Mutating a minibinder against a Toprim domain protein

The target, a Toprim domain-containing protein from Zophobas morio, possibly just one domain of it: MKFQEIILVEGKGDVERIKQAFPNDEIDFLISHGLGFNEKLLELCRQANESRGLIVFTDPDGPGNKIREKVNEYLNFKCKNAFIDKKKIVDHGKIGVAEAELVDIVEAIKNAVTFEGNNGETIS

The starting design, an 85-residue minibinder: QSEEEEELYGKQLDAVFDILEALGNLDPEVAILLAQAIMSAEDPKEYERFKRRLGNYLRENFGYSDEQVEEVFEMIADALDEIFQ

A model of the two together, with the target as the first chain:
Amino acid sequence: MKFQEIILVEGKGDVERIKQAFPNDEIDFLISHGLGFNEKLLELCRQANESRGLIVFTDPDGPGNKIREKVNEYLNFKCKNAFIDKKKIVDHGKIGVAEAELVDIVEAIKNAVTFEGNNGETIS
Amino acid sequence: QSEEEEELYGKQLDAVFDILEALGNLDPEVAILLAQAIMSAEDPKEYERFKRRLGNYLRENFGYSDEQVEEVFEMIADALDEIFQ
Repeated sequence: MKFQEIILVEGKGDVERIKQAFPNDEIDFLISHGLGFNEKLLELCRQANESRGLIVFTDPDGPGNKIREKVNEYLNFKCKNAFIDKKKIVDHGKIGVAEAELVDIVEAIKNAVTFEGNNGETIS
Repeated sequence: QSEEEEELYGKQLDAVFDILEALGNLDPEVAILLAQAIMSAEDPKEYERFKRRLGNYLRENFGYSDEQVEEVFEMIADALDEIFQ
């Protein structure tokens, strides 16, 4: 299957893990590599969101949340966001996308929503 | 992530926007396919996949000739040679 949306992740480890979760799917990625404040990366995120749609899937930690916030602000909160289950983060301490269970990655991506499309529910 | 990885991706981003400026094409899909090709340089299967998609897209949507597409591919190759030398 070919995904419409492009998935923004922080590193190649995340890409490899998501590919394991979707082994029969063709998924295209953008990788931030800690450049979430880079204007050129942000502009590519905007182009991706305009052409295909963007899913932001950064780690549920301080740096990952800052990247997510900056990208969402740049896109006027019109991109989709995927989140690893918060309960499992607490249970395992430090779980990034690259360490998440494959089923949780599938669920996070399948449930990705925009803040505008979230019917008033705030995801933190 | 290392300073080395960040520097590499910075150069790749620079190359993407330099080539887009040279092409004068503002289409978001052109920008993304170009970016995907350049950022996939170390994965031959993905690199070829995105290059083919870019070439086909340029032909189908902007009337590029095979020669014009090859010129775009040469720009990409030249940029990657400079980044990875």

The target site combines a helix running from Lys40 to Arg52, strand residues such as Ile6, Asp28, Phe29 and Ile31, and a loop bearing His33, Gly34 and Leu35. The binder faces it with three helices. All the structures and binding outcomes here come from computation, and none from experiment. Each step mutates the running best, initially the starting design, and is compared with it.

What happens with E29K and F50H, in the binder's second and third helices? The result is a far poorer predicted binder. Glu29 hydrogen-bonds to target Ser51, whereas lysine only rests against it, and histidine largely loses Phe50's contact with target Asp28. This step cannot tell us which loss matters.

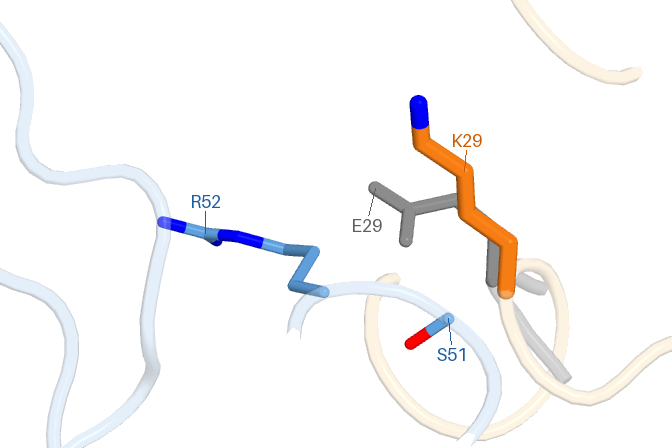
E29K beside target Ser51 and Arg52, with the old side chain gray, the new one orange and target residues blue. Throughout, dashed lines are the polar contacts of just the one model drawn; the discussion ignores those that don't recur across predictions.

How about F17E, in the first helix, with E29D? This is a poorer predicted binder. Asp29 keeps the hydrogen bond to target Ser51. Glu17 forms a salt bridge with target Lys40 but gives up the ring's contacts with target Glu43 and Leu44, perhaps a bad trade.

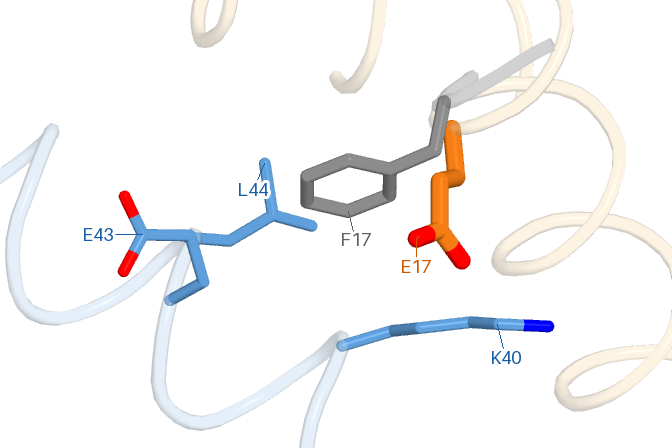
F17E with target Lys40, Glu43 and Leu44.

Suppose we pair Q1Y, at the binder's tip, with I32S in the second helix? We get a much poorer predicted binder. Tyr1 adds contact with target His33 and Gly34. But where Ile32 nestles among target Ile6, Leu44, Gln47 and Ala48, small, polar serine only grazes its surroundings, plausibly leaving a greasy pocket unfilled.

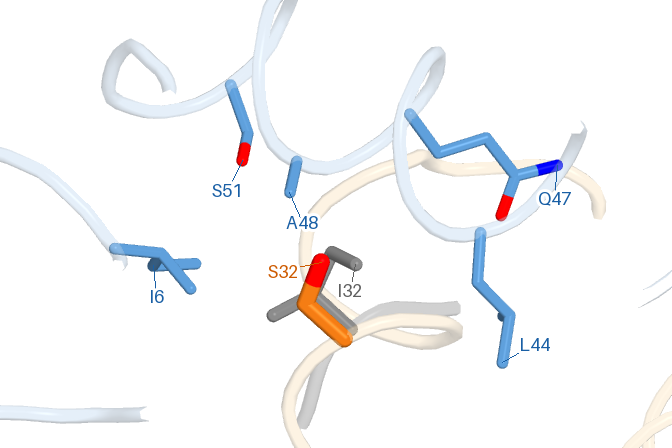
I32S among target Ile6, Leu44, Gln47, Ala48 and Ser51.

What do L13E in the first helix and R53Q in the third do? They make a far poorer predicted binder. Glu13 hydrogen-bonds to target Asn38 and still touches Lys40, but loses Leu13's nonpolar contacts with target Leu41 and Leu44. Gln53 hydrogen-bonds to target Lys2, removing the arginine's positive charge from near target Lys2 and Arg52, along with its salt bridge to Asp28. Either mutation could be responsible.

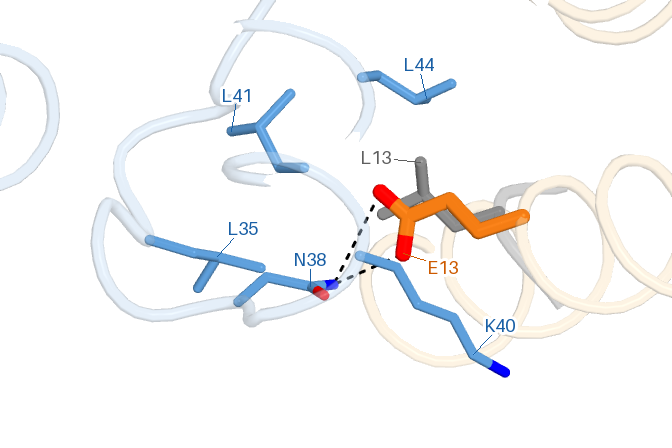
L13E with target Leu35, Asn38, Lys40, Leu41 and Leu44.

And Q1R alone? Predicted binding is about the same. Gln1 only brushes target His33, and arginine finds no lasting partner, so little seems at stake. Elsewhere, binder Glu29 gains a salt bridge with target Arg52. The starting design stays.

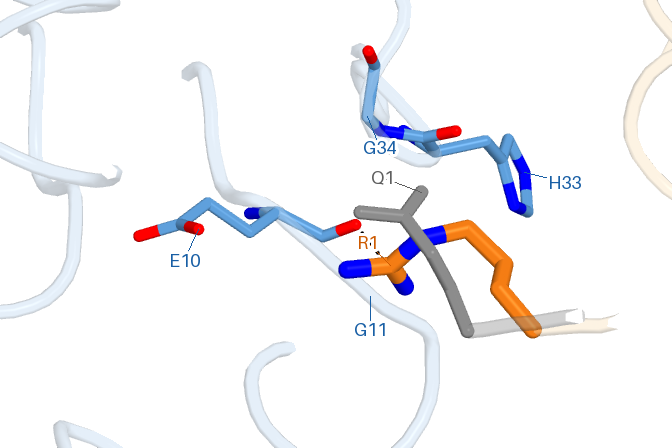
Q1R near target Glu10, Gly11, His33 and Gly34.

What follows from A35W, in the second helix? It gives a poorer predicted binder. Ala35 sits against target Leu44, and tryptophan also reaches target Phe29, Leu30 and Ile31. However, binder Ala31 and Ile32 lose touch with target Gln47, and binder Arg49 loses its salt bridge to target Asp28. The bulky ring may push its neighbors out of place.

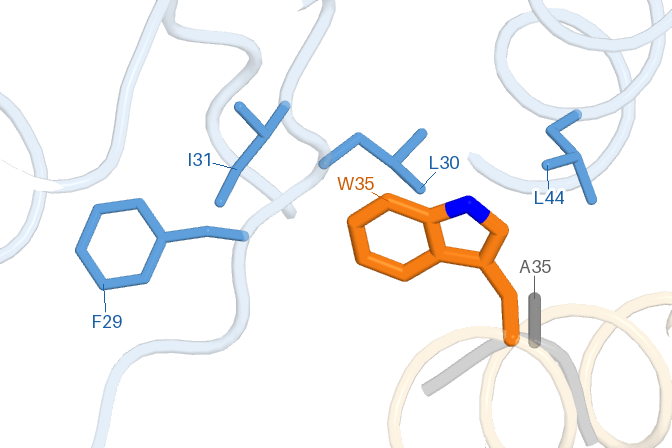
A35W with target Phe29, Leu30, Ile31 and Leu44.

Where do E6M and F17Y, both in the first helix, take us? To a better predicted binder, which becomes the running best. Glu6 only skims the target loop, while methionine lays a nonpolar chain against its Gly34 and Leu35. Tyr17 keeps the ring contacts with target Lys40 and Glu43 and adds hydrogen bonds to target Gln47 and the Leu44 backbone. Binder Glu29 also gains the salt bridge to target Arg52, while binder Ala31 loses target Gln47. Either mutation, or both, may supply the gain.

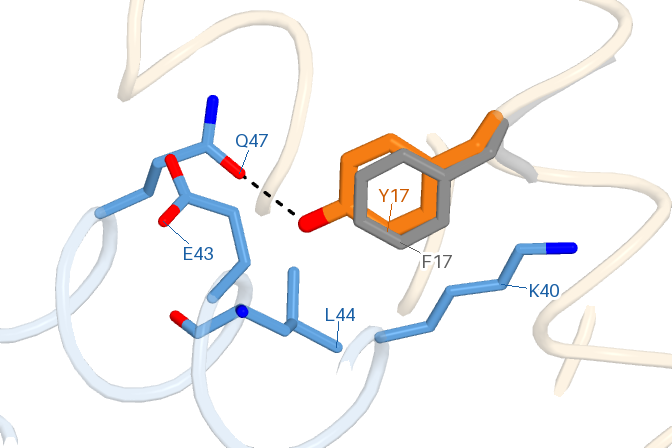
F17Y with target Lys40, Glu43, Leu44 and Gln47.

What about I32L? It is neither a better nor a poorer predicted binder, and is not kept. Leucine retains target Ile6 and Ala48, exchanging Leu44 and Gln47 for Arg52. Binder Ala31 regains target Gln47 as Glu29 loses its salt bridge. The pocket apparently accepts another nonpolar shape.

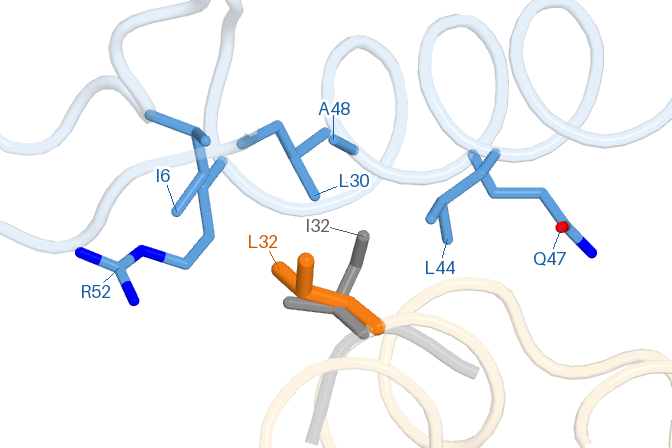
I32L among target Ile6, Leu30, Leu44, Gln47, Ala48 and Arg52.

How does Y9I, in the first helix, fare with Y17F? The pair yields a poorer predicted binder. Ile9 touches target His33 and Leu35, as Tyr9 does. Phe17 lacks the hydroxyl and loses the hydrogen bonds to target Gln47 and Leu44, and binder Ile32 slips off target Leu44. This fits a useful role for the hydroxyl, without isolating it.

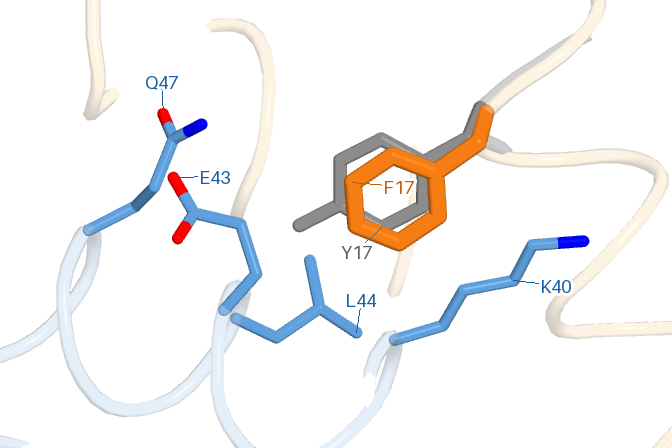
Y17F with target Lys40, Glu43, Leu44 and Gln47.

What if we combine Q1L with Q36V, in the second helix? A far poorer predicted binder results. Gln1 now lies against target His33 and Gly34, and leucine keeps only His33. Valine loses Gln36's hydrogen bond to the target Phe29 backbone and makes only glancing contact with the strand. Binder Met6 also loses target Leu35, though binder Tyr17 settles against target Leu44.

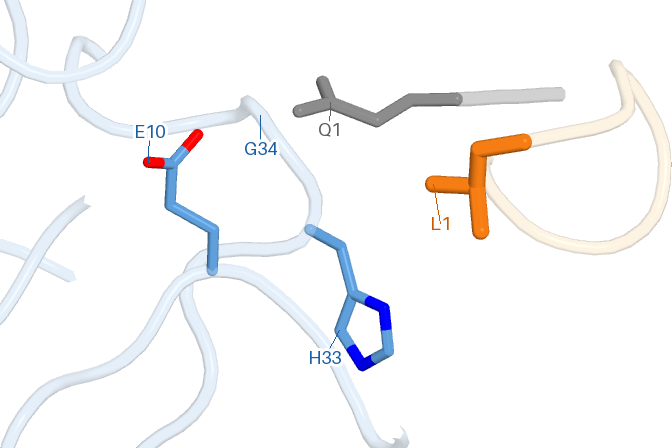
Q1L near target Glu10, His33 and Gly34.

And Q36L by itself? This is a better predicted binder, and the new running best. Leucine also forfeits the hydrogen bond to target Phe29, but leans against target Asp28, so that bond is evidently dispensable. Leucine reaches farther than valine and favors a helix more, which may explain the difference, although valine came with a second mutation.

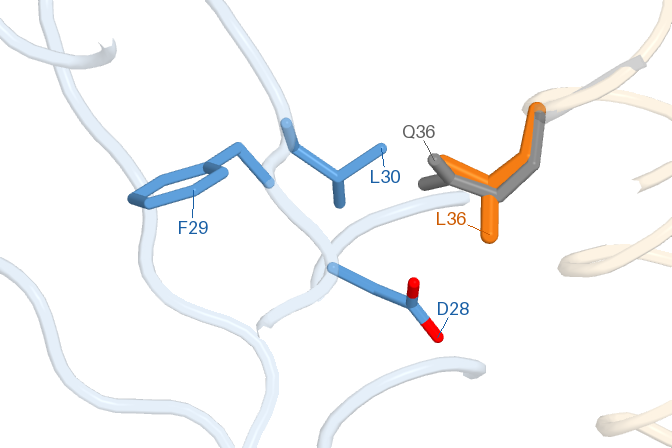
Q36L with target Asp28, Phe29 and Leu30.

What does Y9E do? It makes a poorer predicted binder. In the running best, Tyr9 hydrogen-bonds to the target Ile31 backbone and spreads across target Ile31, Ser32, His33 and Leu35. Glutamate holds only His33, with a hydrogen bond that seemingly cannot replace the ring's broad cover.

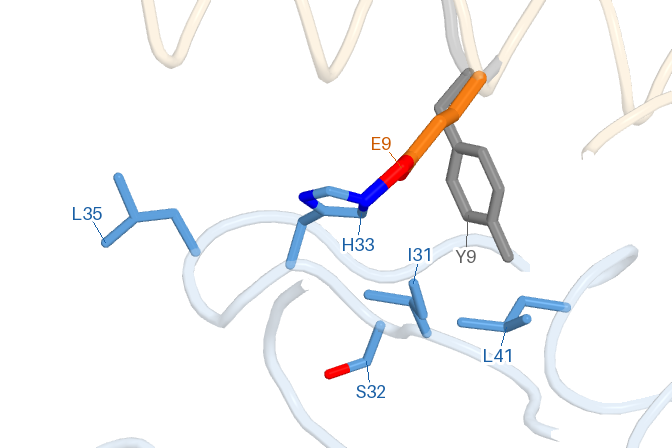
Y9E with target Ile31, Ser32, His33, Leu35 and Leu41.

Does M39Q, in the second helix, change anything? Predicted binding stays level, and the mutation is not kept. Met39 hardly reaches target Leu44, whereas glutamine lies against target Ile31 and hydrogen-bonds to the Phe29 and Ile31 backbone. Binder Tyr9 also picks up target Leu41. The contacts do not explain the lack of gain.

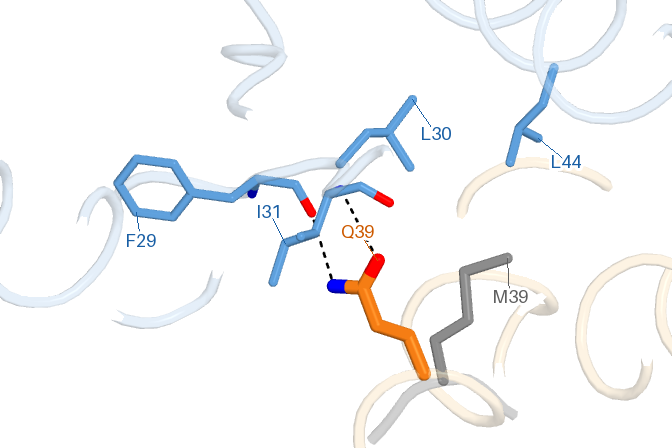
M39Q with target Phe29, Leu30, Ile31 and Leu44.

What comes of E29L with I32A? The variant is a far poorer predicted binder, and cannot be placed reliably on the target, so its contacts are unknown. Leucine cannot make Glu29's hydrogen bond to target Ser51 or salt bridge to Arg52, and alanine is probably too small for Ile32's pocket. Either could contribute.

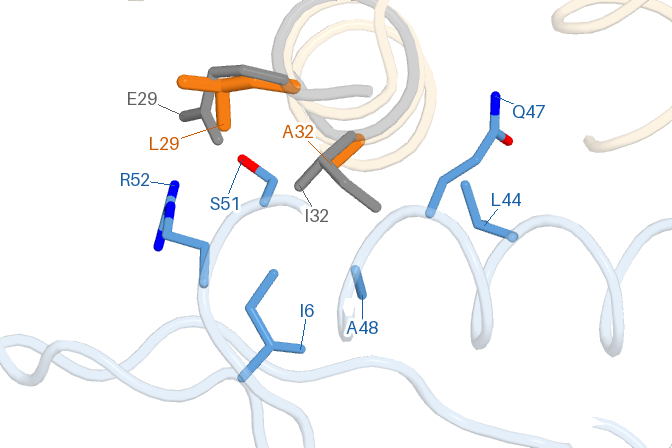
I32A and E29L laid onto the earlier design's pose, with target Ile6, Leu44, Gln47, Ala48, Ser51 and Arg52.

What does F50H do on its own? It is a comparable predicted binder, and is not kept. Histidine again loosens the contact with target Asp28, and binder Arg49 loses its salt bridge there. This points to E29K as the likelier cause of the first step's drop, though the running best has changed since.

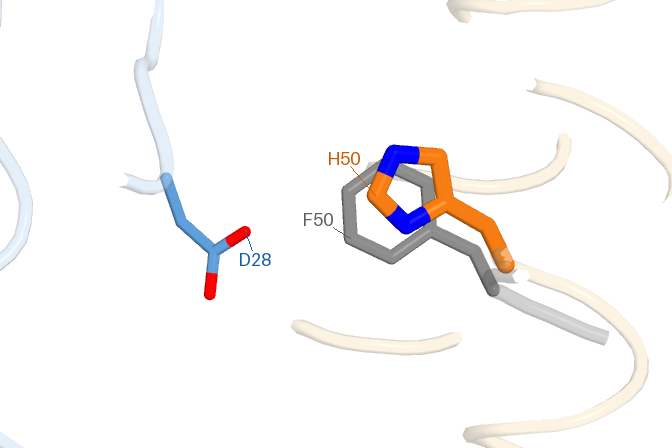
F50H beside target Asp28.

And I32V? Predicted binding is again essentially unchanged, so isoleucine stays. Valine lets go of target Leu44 and Gln47 but keeps Ile6 and Ala48, just as leucine does. Those residues may be the part of the pocket that most needs nonpolar cover.

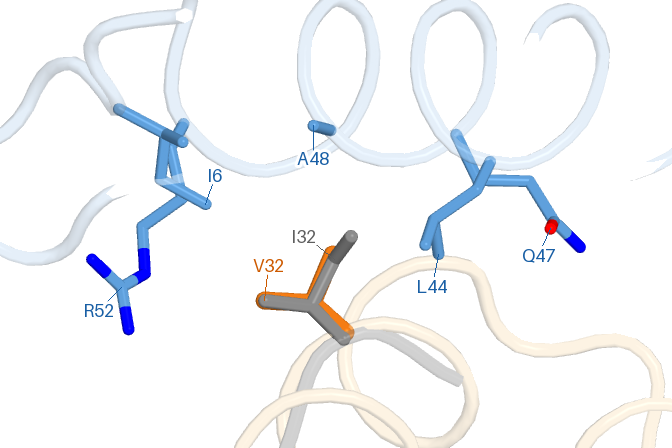
I32V among target Ile6, Leu44, Gln47, Ala48 and Arg52.

How does P28K fare, early in the second helix? It is a poorer predicted binder. Lysine keeps proline's contacts with target Gln47 and Glu50 and adds a salt bridge to Glu50. Yet binder Leu13 loses target Lys40, and binder Ile32 loses target Leu44. Proline's rigidity may help seat the helices.

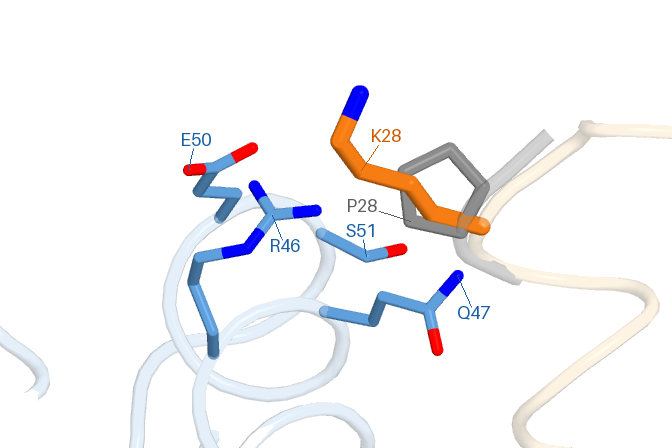
P28K with target Arg46, Gln47, Glu50 and Ser51.

What about L8I, in the first helix, together with M39Q? Predicted binding hardly moves, and neither is kept. Position 8 has no persistent hold on the target with either side chain. Gln39 replaces methionine's faint touch on target Leu44 with a hydrogen bond to the target Phe29 backbone, while binder Leu13 loses target Lys40 and binder Arg49 loses its bridge to target Asp28. The changes may offset each other.

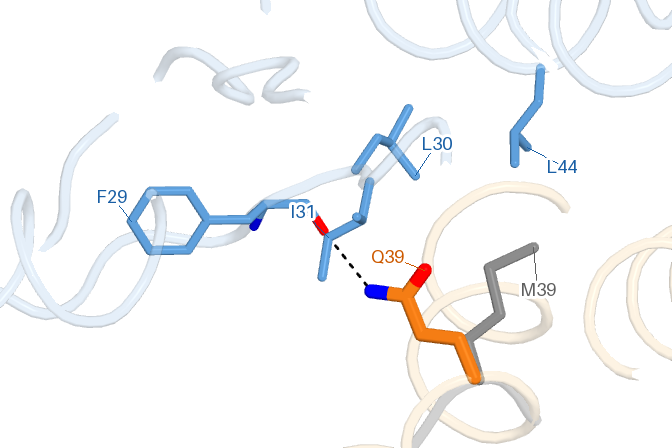
M39Q, made alongside L8I, with target Phe29, Leu30, Ile31 and Leu44.

The best design overall carries E6M, F17Y and Q36L. It is a far better predicted binder than the start, with a confidently modelled interface.

Its sequence: QSEEEMELYGKQLDAVYDILEALGNLDPEVAILLALAIMSAEDPKEYERFKRRLGNYLRENFGYSDEQVEEVFEMIADALDEIFQ

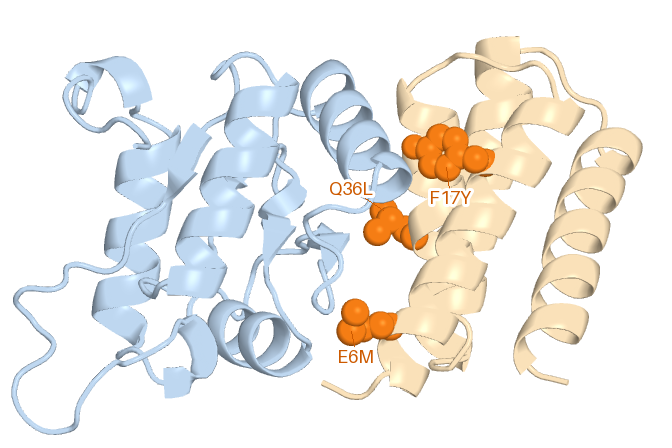
The final complex, with the target pale blue, the binder pale orange and the side chains that differ from the start as orange spheres.

So what does this target want? Along its helix, the predictions favor a medium-sized nonpolar residue at binder position 32, where isoleucine, leucine and valine all serve, with proline at 28 and small alanine at 35. They also favor Leu13 against target Lys40 and Leu41, Tyr17 bonding to target Gln47, and Glu29 facing target Ser51 and Arg52, although these preferences rest on paired mutations. At the target loop they favor the broad ring of Tyr9 and possibly the nonpolar chain of Met6, and at the strand, Leu36. Salt bridges from binder Asp14 to target Lys40, and from binder Arg49 and Arg53 to target Asp28, complete the interface, but none of these residues is mutated alone. Binder positions 8, 39 and 50 tolerate the substitutions tried.

The predictions argue against tryptophan at binder position 35, lysine at 28 and glutamate at 9, and less directly against serine or alanine at 32, glutamate at 13 or 17, valine at 36 and giving up the acid at 29. On this target, a new hydrogen bond or salt bridge is not predicted to pay when it costs a snug nonpolar fit.